Q: What is the target, and what is the starting binder?

A: The target is a MoaD/ThiS family protein from Nitrososphaerota, and the sequence shown may be one domain of it. Proteins of this family are typically small sulfur carriers with a ubiquitin-like fold. The binder is a nanobody. Residues are numbered straight along each chain, not by an antibody scheme.

Target sequence: MRNMHLTEGDYRKVVVRILGPLREVEERGVMEISVESDMSLLDVLKRLPERLRERVLVNGDIAPDILVLVNNAELSCFESPKNIRVGVEDIREIVLIPVIHGG

Starting nanobody: QVQLVESGGGSVQAGGSLRLSCAASGYTDSIFAMAWFRQAPGKGDERVAVIFTSSGSTNYADSVKGRFTISQDNAKNTVYLQMNSLKPEDTALYYCASDSYGNPSGDYSNWGQGTQVTVSS

Computed backbone of the complex, before any changes:
Amino acid sequence: MRNMHLTEGDYRKVVVRILGPLREVEERGVMEISVESDMSLLDVLKRLPERLRERVLVNGDIAPDILVLVNNAELSCFESPKNIRVGVEDIREIVLIPVIHGG
Amino acid sequence: QVQLVESGGGSVQAGGSLRLSCAASGYTDSIFAMAWFRQAPGKGDERVAVIFTSSGSTNYADSVKGRFTISQDNAKNTVYLQMNSLKPEDTALYYCASDSYGNPSGDYSNWGQGTQVTVSS
């Protein structure tokens, strides 16, 4: 049957770290996900396991109480955050942090 | 719970062309990637081509680059493999598979039954 070796050239790996209360839906705190270079950040997050994905994405967008770090940088550090692509930004790590609204 | 059904296989002479279809049904919105694989008699499986449904990006095995083209229709429920300049070495059972968004490991979880392609010299 198929295994990861037959498709390794099609995918790359990204590490996702899950912090704080998000670990209530994903206890391990870290996982690897298989992605391809032309995926947007939002498409990457759609690959998360269902319980985590539903907490992180609301109506197709990142939930307002989730801070996302890409290679240890906040999304605001990117020139075009809506167009972040795995291959263009060389995404290796995503950190998901639930935060309280400042206000 | 995606179902995949291949069609379009058959016999052709070397240099000929065939177009394979892979029709998906069920929870097709969950599909992240569709790929064609083949298994020649007495040989291991080979990933022939893949298309990532959201981005439209494709990859091919070196053995078929320039001869085969994978594509999807606008509805994204059917994937095609256009096979041109066929060689006897392309003789195999061709089957499609899908990878779902909710499967972070990248393992193909749904498989079709396959369609035979035979290329005579």

Q: Where does the starting nanobody sit?

A: Its CDR3 lies along the target's Ile33, Ser34, Lys46, Arg47 and Pro49. Binder Asp99 forms a salt bridge with target Arg47, and binder Pro104 packs against Ile33 and Pro49. CDR2 reaches target Asp10, Tyr11, Glu36, Asp38 and Asp43, while Phe32 in CDR1 covers Tyr11, Met39 and Arg47. The site is therefore a mix of charged side chains and greasy patches. The structures and the binding changes discussed here are all a computer model's predictions; none was observed in an experiment.

Q: Start with G106E, in CDR3. Does this swap weaken binding?

A: Yes, it does, and by a large margin in the prediction, so the starting design remains the running best. Gly106 only grazes target Thr7, Tyr11, Ser34 and Arg47. With Glu106 the model can't settle on a reliable placement. A likely reason is bulk: a long, charged side chain now has to fit where there was none.

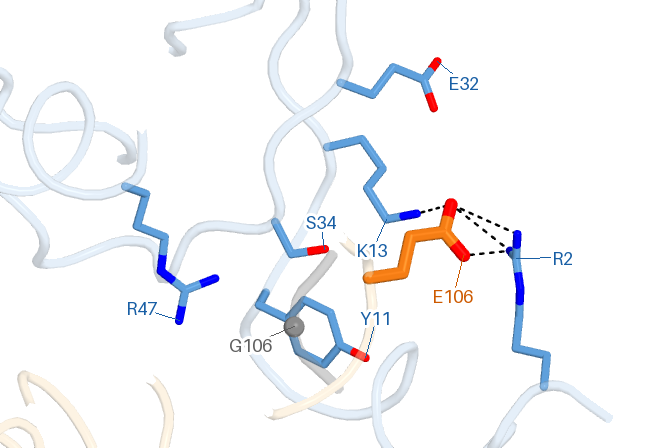
G106E, with the old side chain in gray, the new one in orange and target residues including Tyr11, Ser34 and Arg47 in blue. The close-ups each come from a single predicted structure, whose polar contacts are dashed; the text follows the consensus of the predictions, so the two can differ.

Q: Next, P104Y, also in CDR3 and also made on the starting design. Any binding penalty?

A: Yes, a large predicted penalty, and the swap is dropped. Pro104 packs on target Ile33 and Pro49, and its backbone hydrogen-bonds with the backbone of Ser34. For Tyr104 no trustworthy pose emerges. Perhaps the much larger, more polar tyrosine side chain doesn't fit where the compact proline did.

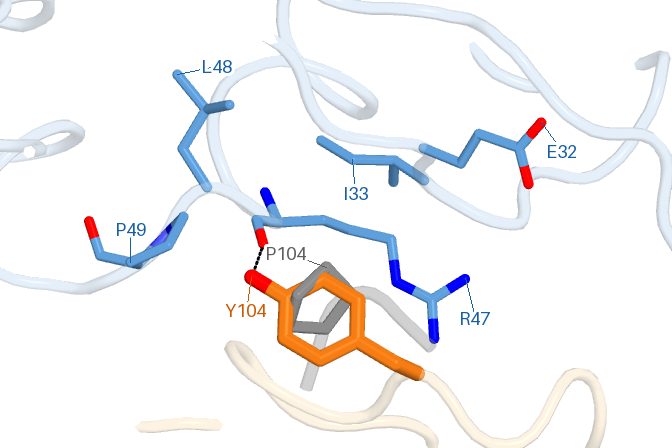
P104Y near target residues Ile33, Leu48 and Pro49.

Q: Back to position 106, this time with G106P. How is the thermodynamic favourability of binding affected?

A: It is predicted to go up, clearly, and this mutant becomes the running best. Pro106 packs on target Leu6, Tyr11 and Arg47, where glycine made only glancing contact. The whole pose shifts too: binder Phe32 leaves Tyr11 and gains Asp43 and Lys46, while binder Arg47 trades its salt bridge with target Asp10 for one with Glu36. Val50 loses its packing on Asp10. The added nonpolar surface beside Leu6 and Tyr11 probably helps, though the shift may matter as much.

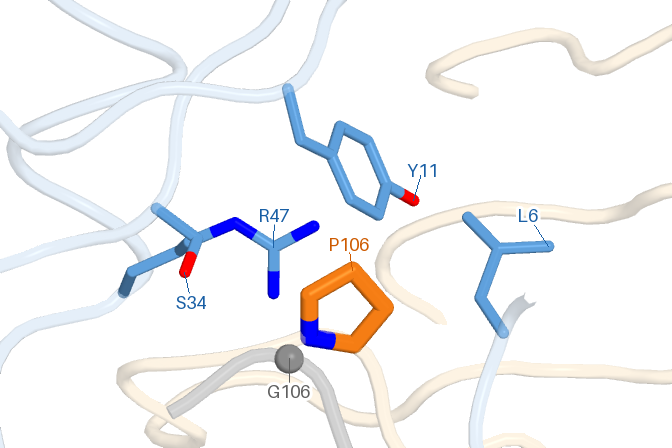
G106P beside target residues Leu6, Tyr11, Ser34 and Arg47.

Q: On that Pro106 design, take a triple mutant: T58V in CDR2 with S105F and Y108R in CDR3. Does the combination weaken binding?

A: Yes, strongly, according to the prediction, and none of the three is kept. Before the change, Ser105 hydrogen-bonds to target Ser34, Thr58 just touches Asp38, and Tyr108 brushes Met4, Leu6 and Tyr11. Afterwards none of the new side chains has a dependable position. Phenylalanine's side chain can't hydrogen-bond, which may contribute, but the three swaps came together and the blame can't be divided.

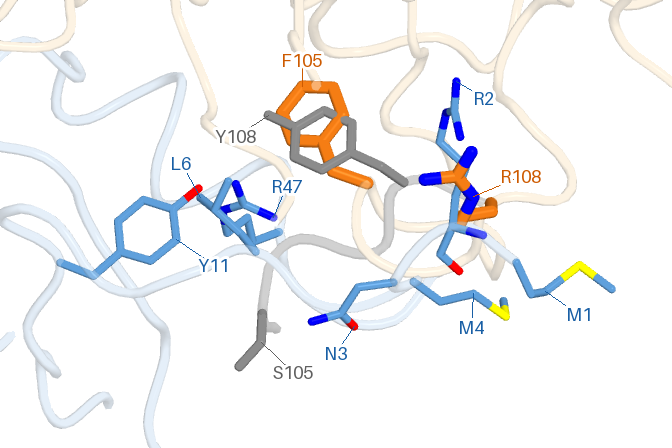
S105F and Y108R, laid onto the earlier design's pose, near target residues Met4, Leu6, Tyr11 and Arg47.

Q: Now D99E alone, in CDR3. Any binding penalty?

A: None, and no bonus either: predicted binding is about the same, so Asp99 stays in the running best. Both acids form a salt bridge with target Arg47. With Glu99, Ser54 also packs on Lys46 and the backbone of Ser105 hydrogen-bonds to Arg47, yet these extras bring no predicted gain. The preserved negative charge plausibly explains why so little changes.

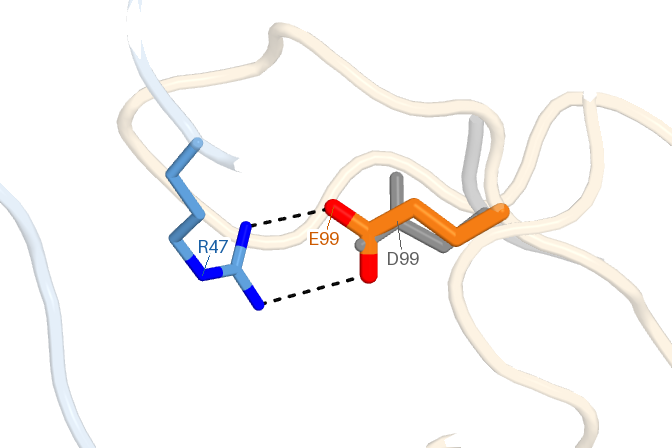
D99E facing target residue Arg47.

Q: What about S57T, in CDR2? How is the thermodynamic favourability of binding affected?

A: It is expected to go down, by a lot, and Ser57 is retained. The serine side chain hydrogen-bonds to the backbone of target Asp38 and packs against that residue. The threonine mutant has no pose the model trusts. Threonine keeps the hydroxyl, so the likelier culprit is its extra methyl group, which may crowd a tight contact.

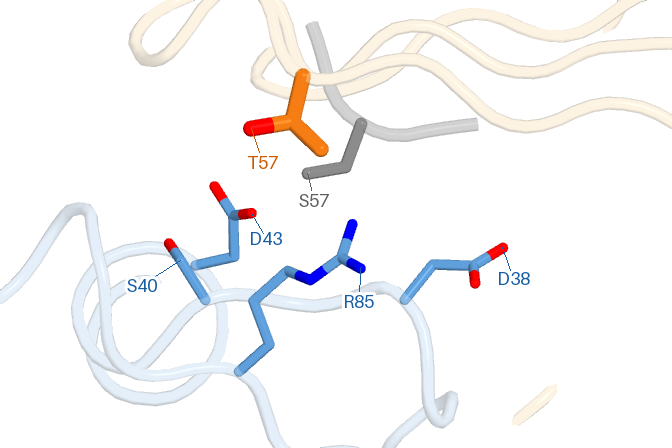
S57T near target residues Asp38, Ser40 and Asp43.

Q: Take N103D, a CDR3 swap made by itself. Does it weaken binding?

A: Yes, the model predicts a severe loss, and Asn103 stays for now. Its backbone hydrogen-bonds to target Arg47; with Asp103 the placement becomes unreliable. The chemistry doesn't explain this. A negative charge near a positive arginine ought to be welcome, and the contacts offer no other reason.

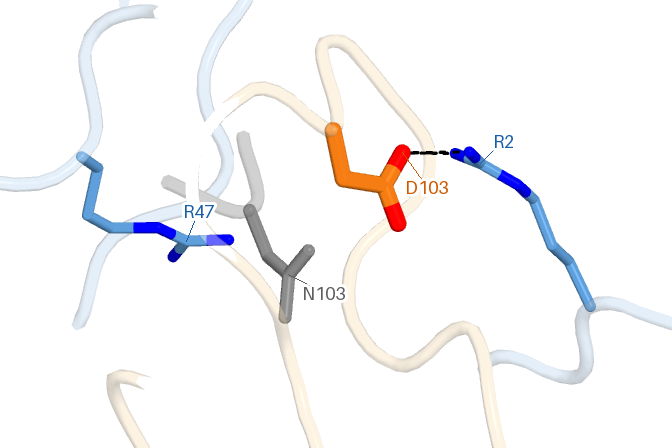
N103D near target residues Arg2 and Arg47.

Q: S109D is next, towards the end of CDR3. Any binding penalty?

A: Yes, a heavy one by prediction, so the running best is unchanged. Ser109 has no steady contact with the target to lose, and Asp109 can't be placed with confidence. The contacts therefore don't account for the drop.

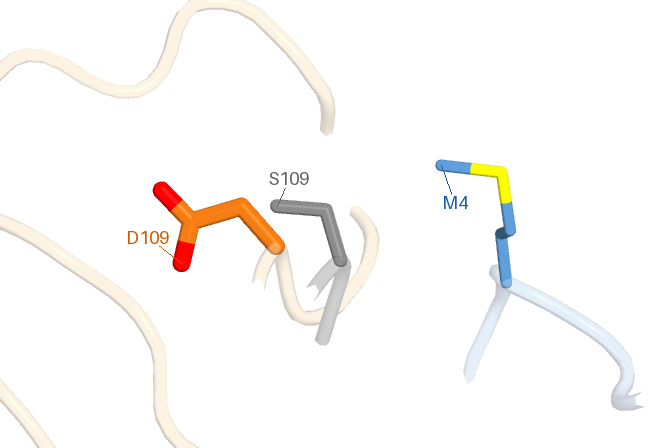
S109D, laid onto the earlier design's pose, with target residue Met4.

Q: Now a triple: F32K in CDR1 with D99F and P106L in CDR3. How is the thermodynamic favourability of binding affected?

A: It goes down sharply in the prediction, and all three swaps are discarded. In the running best, Phe32 packs on target Met39, Asp43, Lys46 and Arg47, Asp99 holds its salt bridge with Arg47, and Pro106 packs on Leu6, Tyr11 and Arg47. The mutant gives no credible pose for any of the replacements. Charge is a reasonable suspect, since Lys32 would add a positive group near Lys46 and Arg47 while Phe99 removes a negative one. Still, no single swap can be singled out.

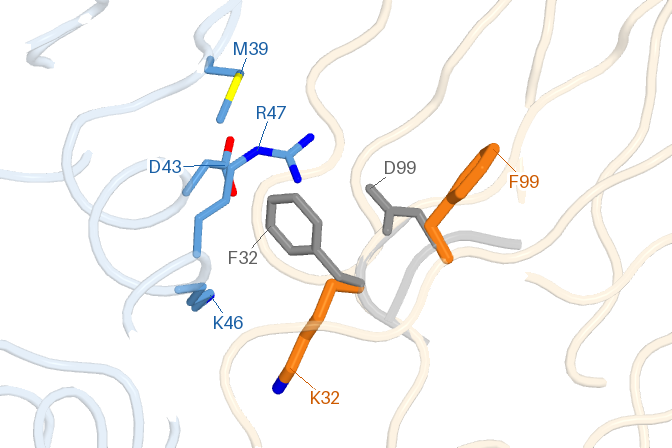
F32K and D99F, laid onto the earlier design's pose, near target residues Met39, Asp43, Lys46 and Arg47.

Q: Another triple on the same design: F32W in CDR1, N59R in CDR2 and P106R in CDR3. Does it weaken binding?

A: Yes, it is predicted to, and greatly; the running best stands. Besides the contacts of Phe32 and Pro106, this mutant puts at risk the hydrogen bond from Asn59 to target Glu36. None of the three new side chains is placed reliably. Arg106 would bring a positive charge close to target Arg47, a possible source of repulsion, but the combination hides each swap's share.

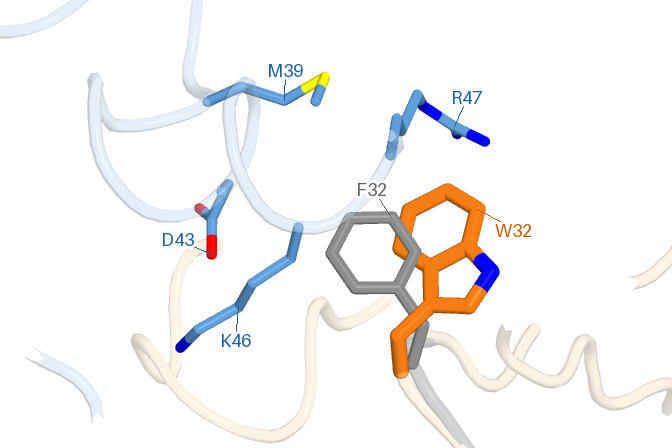
F32W, laid onto the earlier design's pose, near target residues Met39, Asp43, Lys46 and Arg47.

Q: Consider D99E, N103D and P106G together, all in CDR3. Any binding penalty?

A: None; it's a bonus, a clear one in the prediction, and all three swaps are carried into the new running best. Glu99 keeps the salt bridge with target Arg47, and Pro104 regains packing on Pro49. On the other side of the ledger, Asp103 merely grazes Arg47, Gly106 gives up proline's packing on Leu6 and Tyr11, and Ser105 loses its hydrogen bond to Ser34. The contacts alone don't explain the gain. Nor can it be assigned to one swap: on the Pro106 design, D99E by itself was neutral and N103D by itself was harmful, so their effects appear to depend on context.

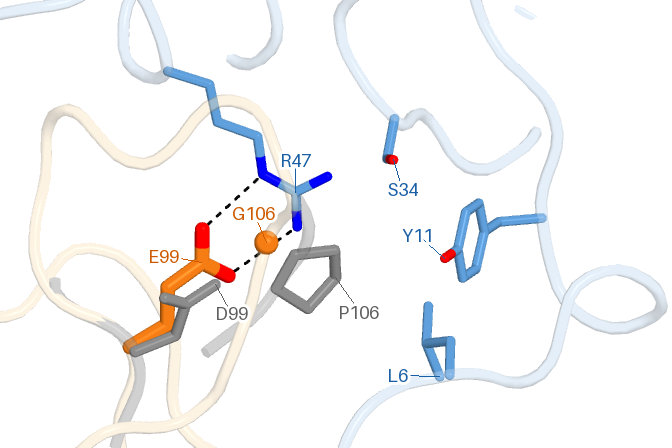
P106G and D99E near target residues Leu6, Tyr11, Ser34 and Arg47.

Q: Starting from that new design, try V50F and N59W in CDR2 with Y101F in CDR3. How is the thermodynamic favourability of binding affected?

A: It is predicted to go down, steeply, and the running best is untouched. Val50 lightly touches target Glu36, Asn59 hydrogen-bonds to that same residue, and Tyr101 packs on Lys46. Once all three are changed, the model has no firm view of where they go. Phe50 and Trp59 are far larger than what they replace, so crowding is possible, but the swaps weren't separated.

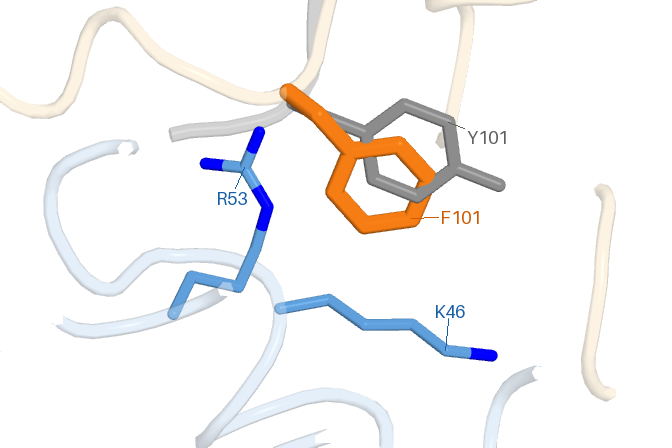
Y101F, laid onto the earlier design's pose, near target residues Lys46 and Arg53.

Q: A gentler-looking set: F32Y in CDR1, S55N in CDR2 and Y101F in CDR3. Does it weaken binding?

A: Yes, and the predicted loss is large, so nothing is carried forward. Phe32 covers Met39, Asp43, Lys46 and Arg47 on the target, Ser55 hydrogen-bonds to Asp43, and Tyr101 packs on Lys46. The mutant loses any well-defined placement. Each swap is modest in size and chemistry, and the contacts don't show which one does the damage.

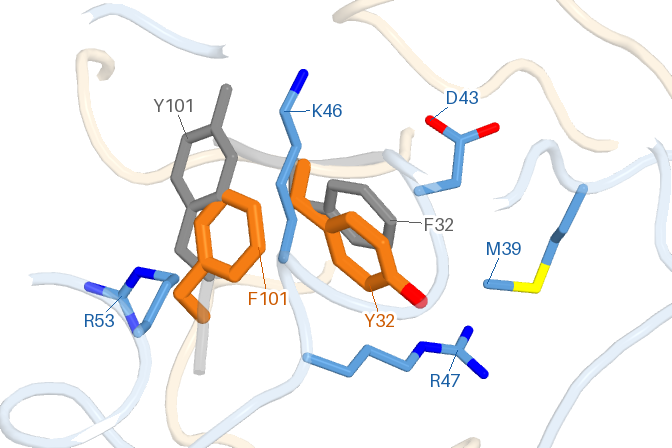
F32Y and Y101F, laid onto the earlier design's pose, near target residues Met39, Asp43, Lys46 and Arg47.

Q: Then F32H on its own, in CDR1. Any binding penalty?

A: Yes, a large predicted penalty, and Phe32 remains. Here the model does give a pose, but a different one. His32 packs on target Ile33 and Arg47 and its side chain hydrogen-bonds to the backbone of Ser34, while the contacts with Met39, Asp43 and Lys46 disappear. The new hydrogen bond evidently doesn't compensate. Histidine is more polar than phenylalanine, which may make it a poorer cover for Met39.

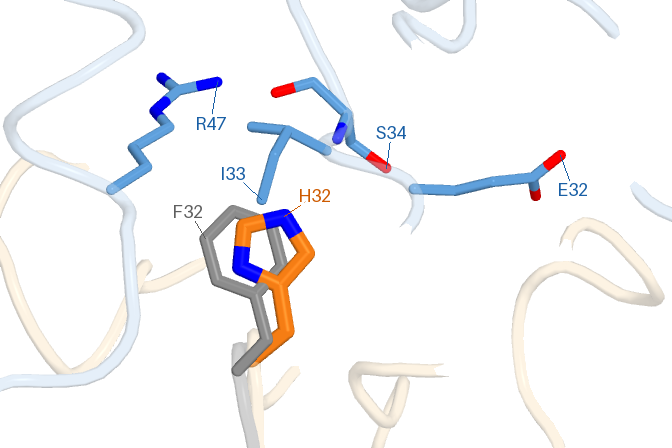
F32H, with the old binder laid onto the new pose, near target residues Ile33, Ser34 and Arg47.

Q: And F52V, in CDR2? How is the thermodynamic favourability of binding affected?

A: It is predicted to go down, again by a wide margin, so Phe52 stays. Phe52 packs on target Met39 and Asp43; Val52 only skims Asp43 and no longer reaches Met39. The simplest inference is size: valine is nonpolar too, but too small to fill the same space.

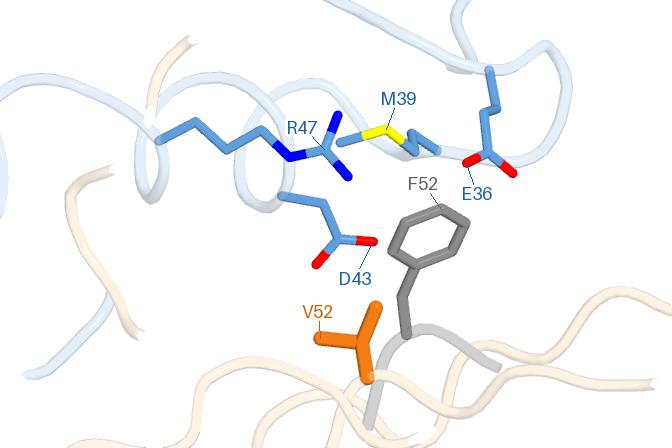
F52V near target residues Glu36, Met39, Asp43 and Arg47.

Q: Take F32D in CDR1, N59T in CDR2 and E99Q in CDR3 together. Does this mutant weaken binding?

A: Yes, it does, drastically in the prediction, and the running best holds. It replaces the Phe32 packing surface, the Asn59 hydrogen bond to target Glu36 and the Glu99 salt bridge with Arg47, and no replacement has a pose to rely on. Neutral Gln99 can't form a salt bridge, which may be part of the problem, though the three effects can't be untangled.

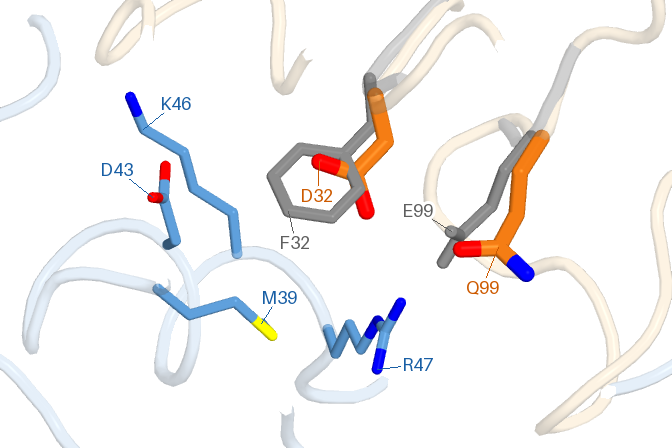
F32D and E99Q, laid onto the earlier design's pose, near target residues Met39, Asp43, Lys46 and Arg47.

Q: Which design is best overall?

A: The one carrying Glu99, Asp103 and Gly106. Since position 106 went from glycine to proline and back, it differs from the starting nanobody only by D99E and N103D. It is predicted to bind far better than the start, with moderate confidence in the modelled interface.

Final nanobody: QVQLVESGGGSVQAGGSLRLSCAASGYTDSIFAMAWFRQAPGKGDERVAVIFTSSGSTNYADSVKGRFTISQDNAKNTVYLQMNSLKPEDTALYYCASESYGDPSGDYSNWGQGTQVTVSS

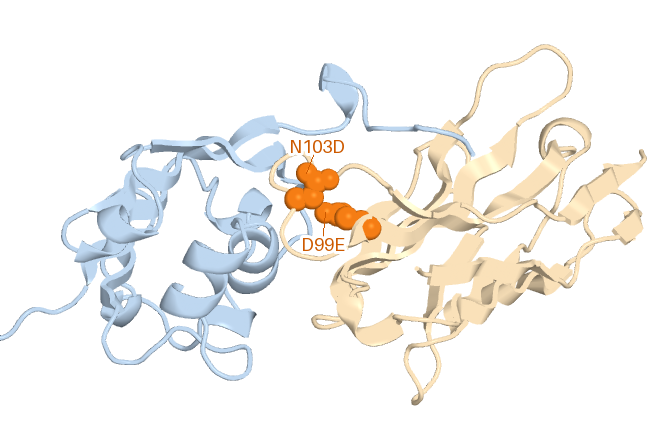
The whole final complex, with the target in pale blue, the binder in pale orange and the side chains that differ from the start shown as orange spheres.

Q: So what does this target want from a binder?

A: The predictions favor large aromatic side chains at two places. Phe32 covers target Met39, Asp43, Lys46 and Arg47, and Phe52 covers Met39 and Asp43. Histidine at 32 and valine at 52 each fail alone; Lys, Trp, Tyr and Asp at 32 fail only in company, so those verdicts are less certain.

At 99, they favor an acid to pair with target Arg47. Asp and Glu do equally well when swapped alone, while Phe and Gln appear only in failed combinations. Asp103 belongs to the best design but hurts when introduced alone beside Pro106, so it is better judged together with its neighbors.

Small, exact fits matter too. Ser57 suits the backbone of target Asp38, and even threonine is predicted to be costly there. Pro104 suits the stretch around Ser34 and Pro49, where tyrosine fails. Position 106 accepts glycine or proline, depending on the rest of CDR3; glutamate fails alone, and leucine and arginine fail in combinations. Asn59, which hydrogen-bonds to Glu36, and Tyr101, which packs on Lys46, look worth keeping, though neither was tested alone.

What to avoid, then, is bulk at 104 or 106, trimming Phe52, and giving up the acid at 99. Ser109 is also best left alone: aspartate there is predicted to be harmful even though the serine makes no steady contact, a reminder that a contact list doesn't explain everything.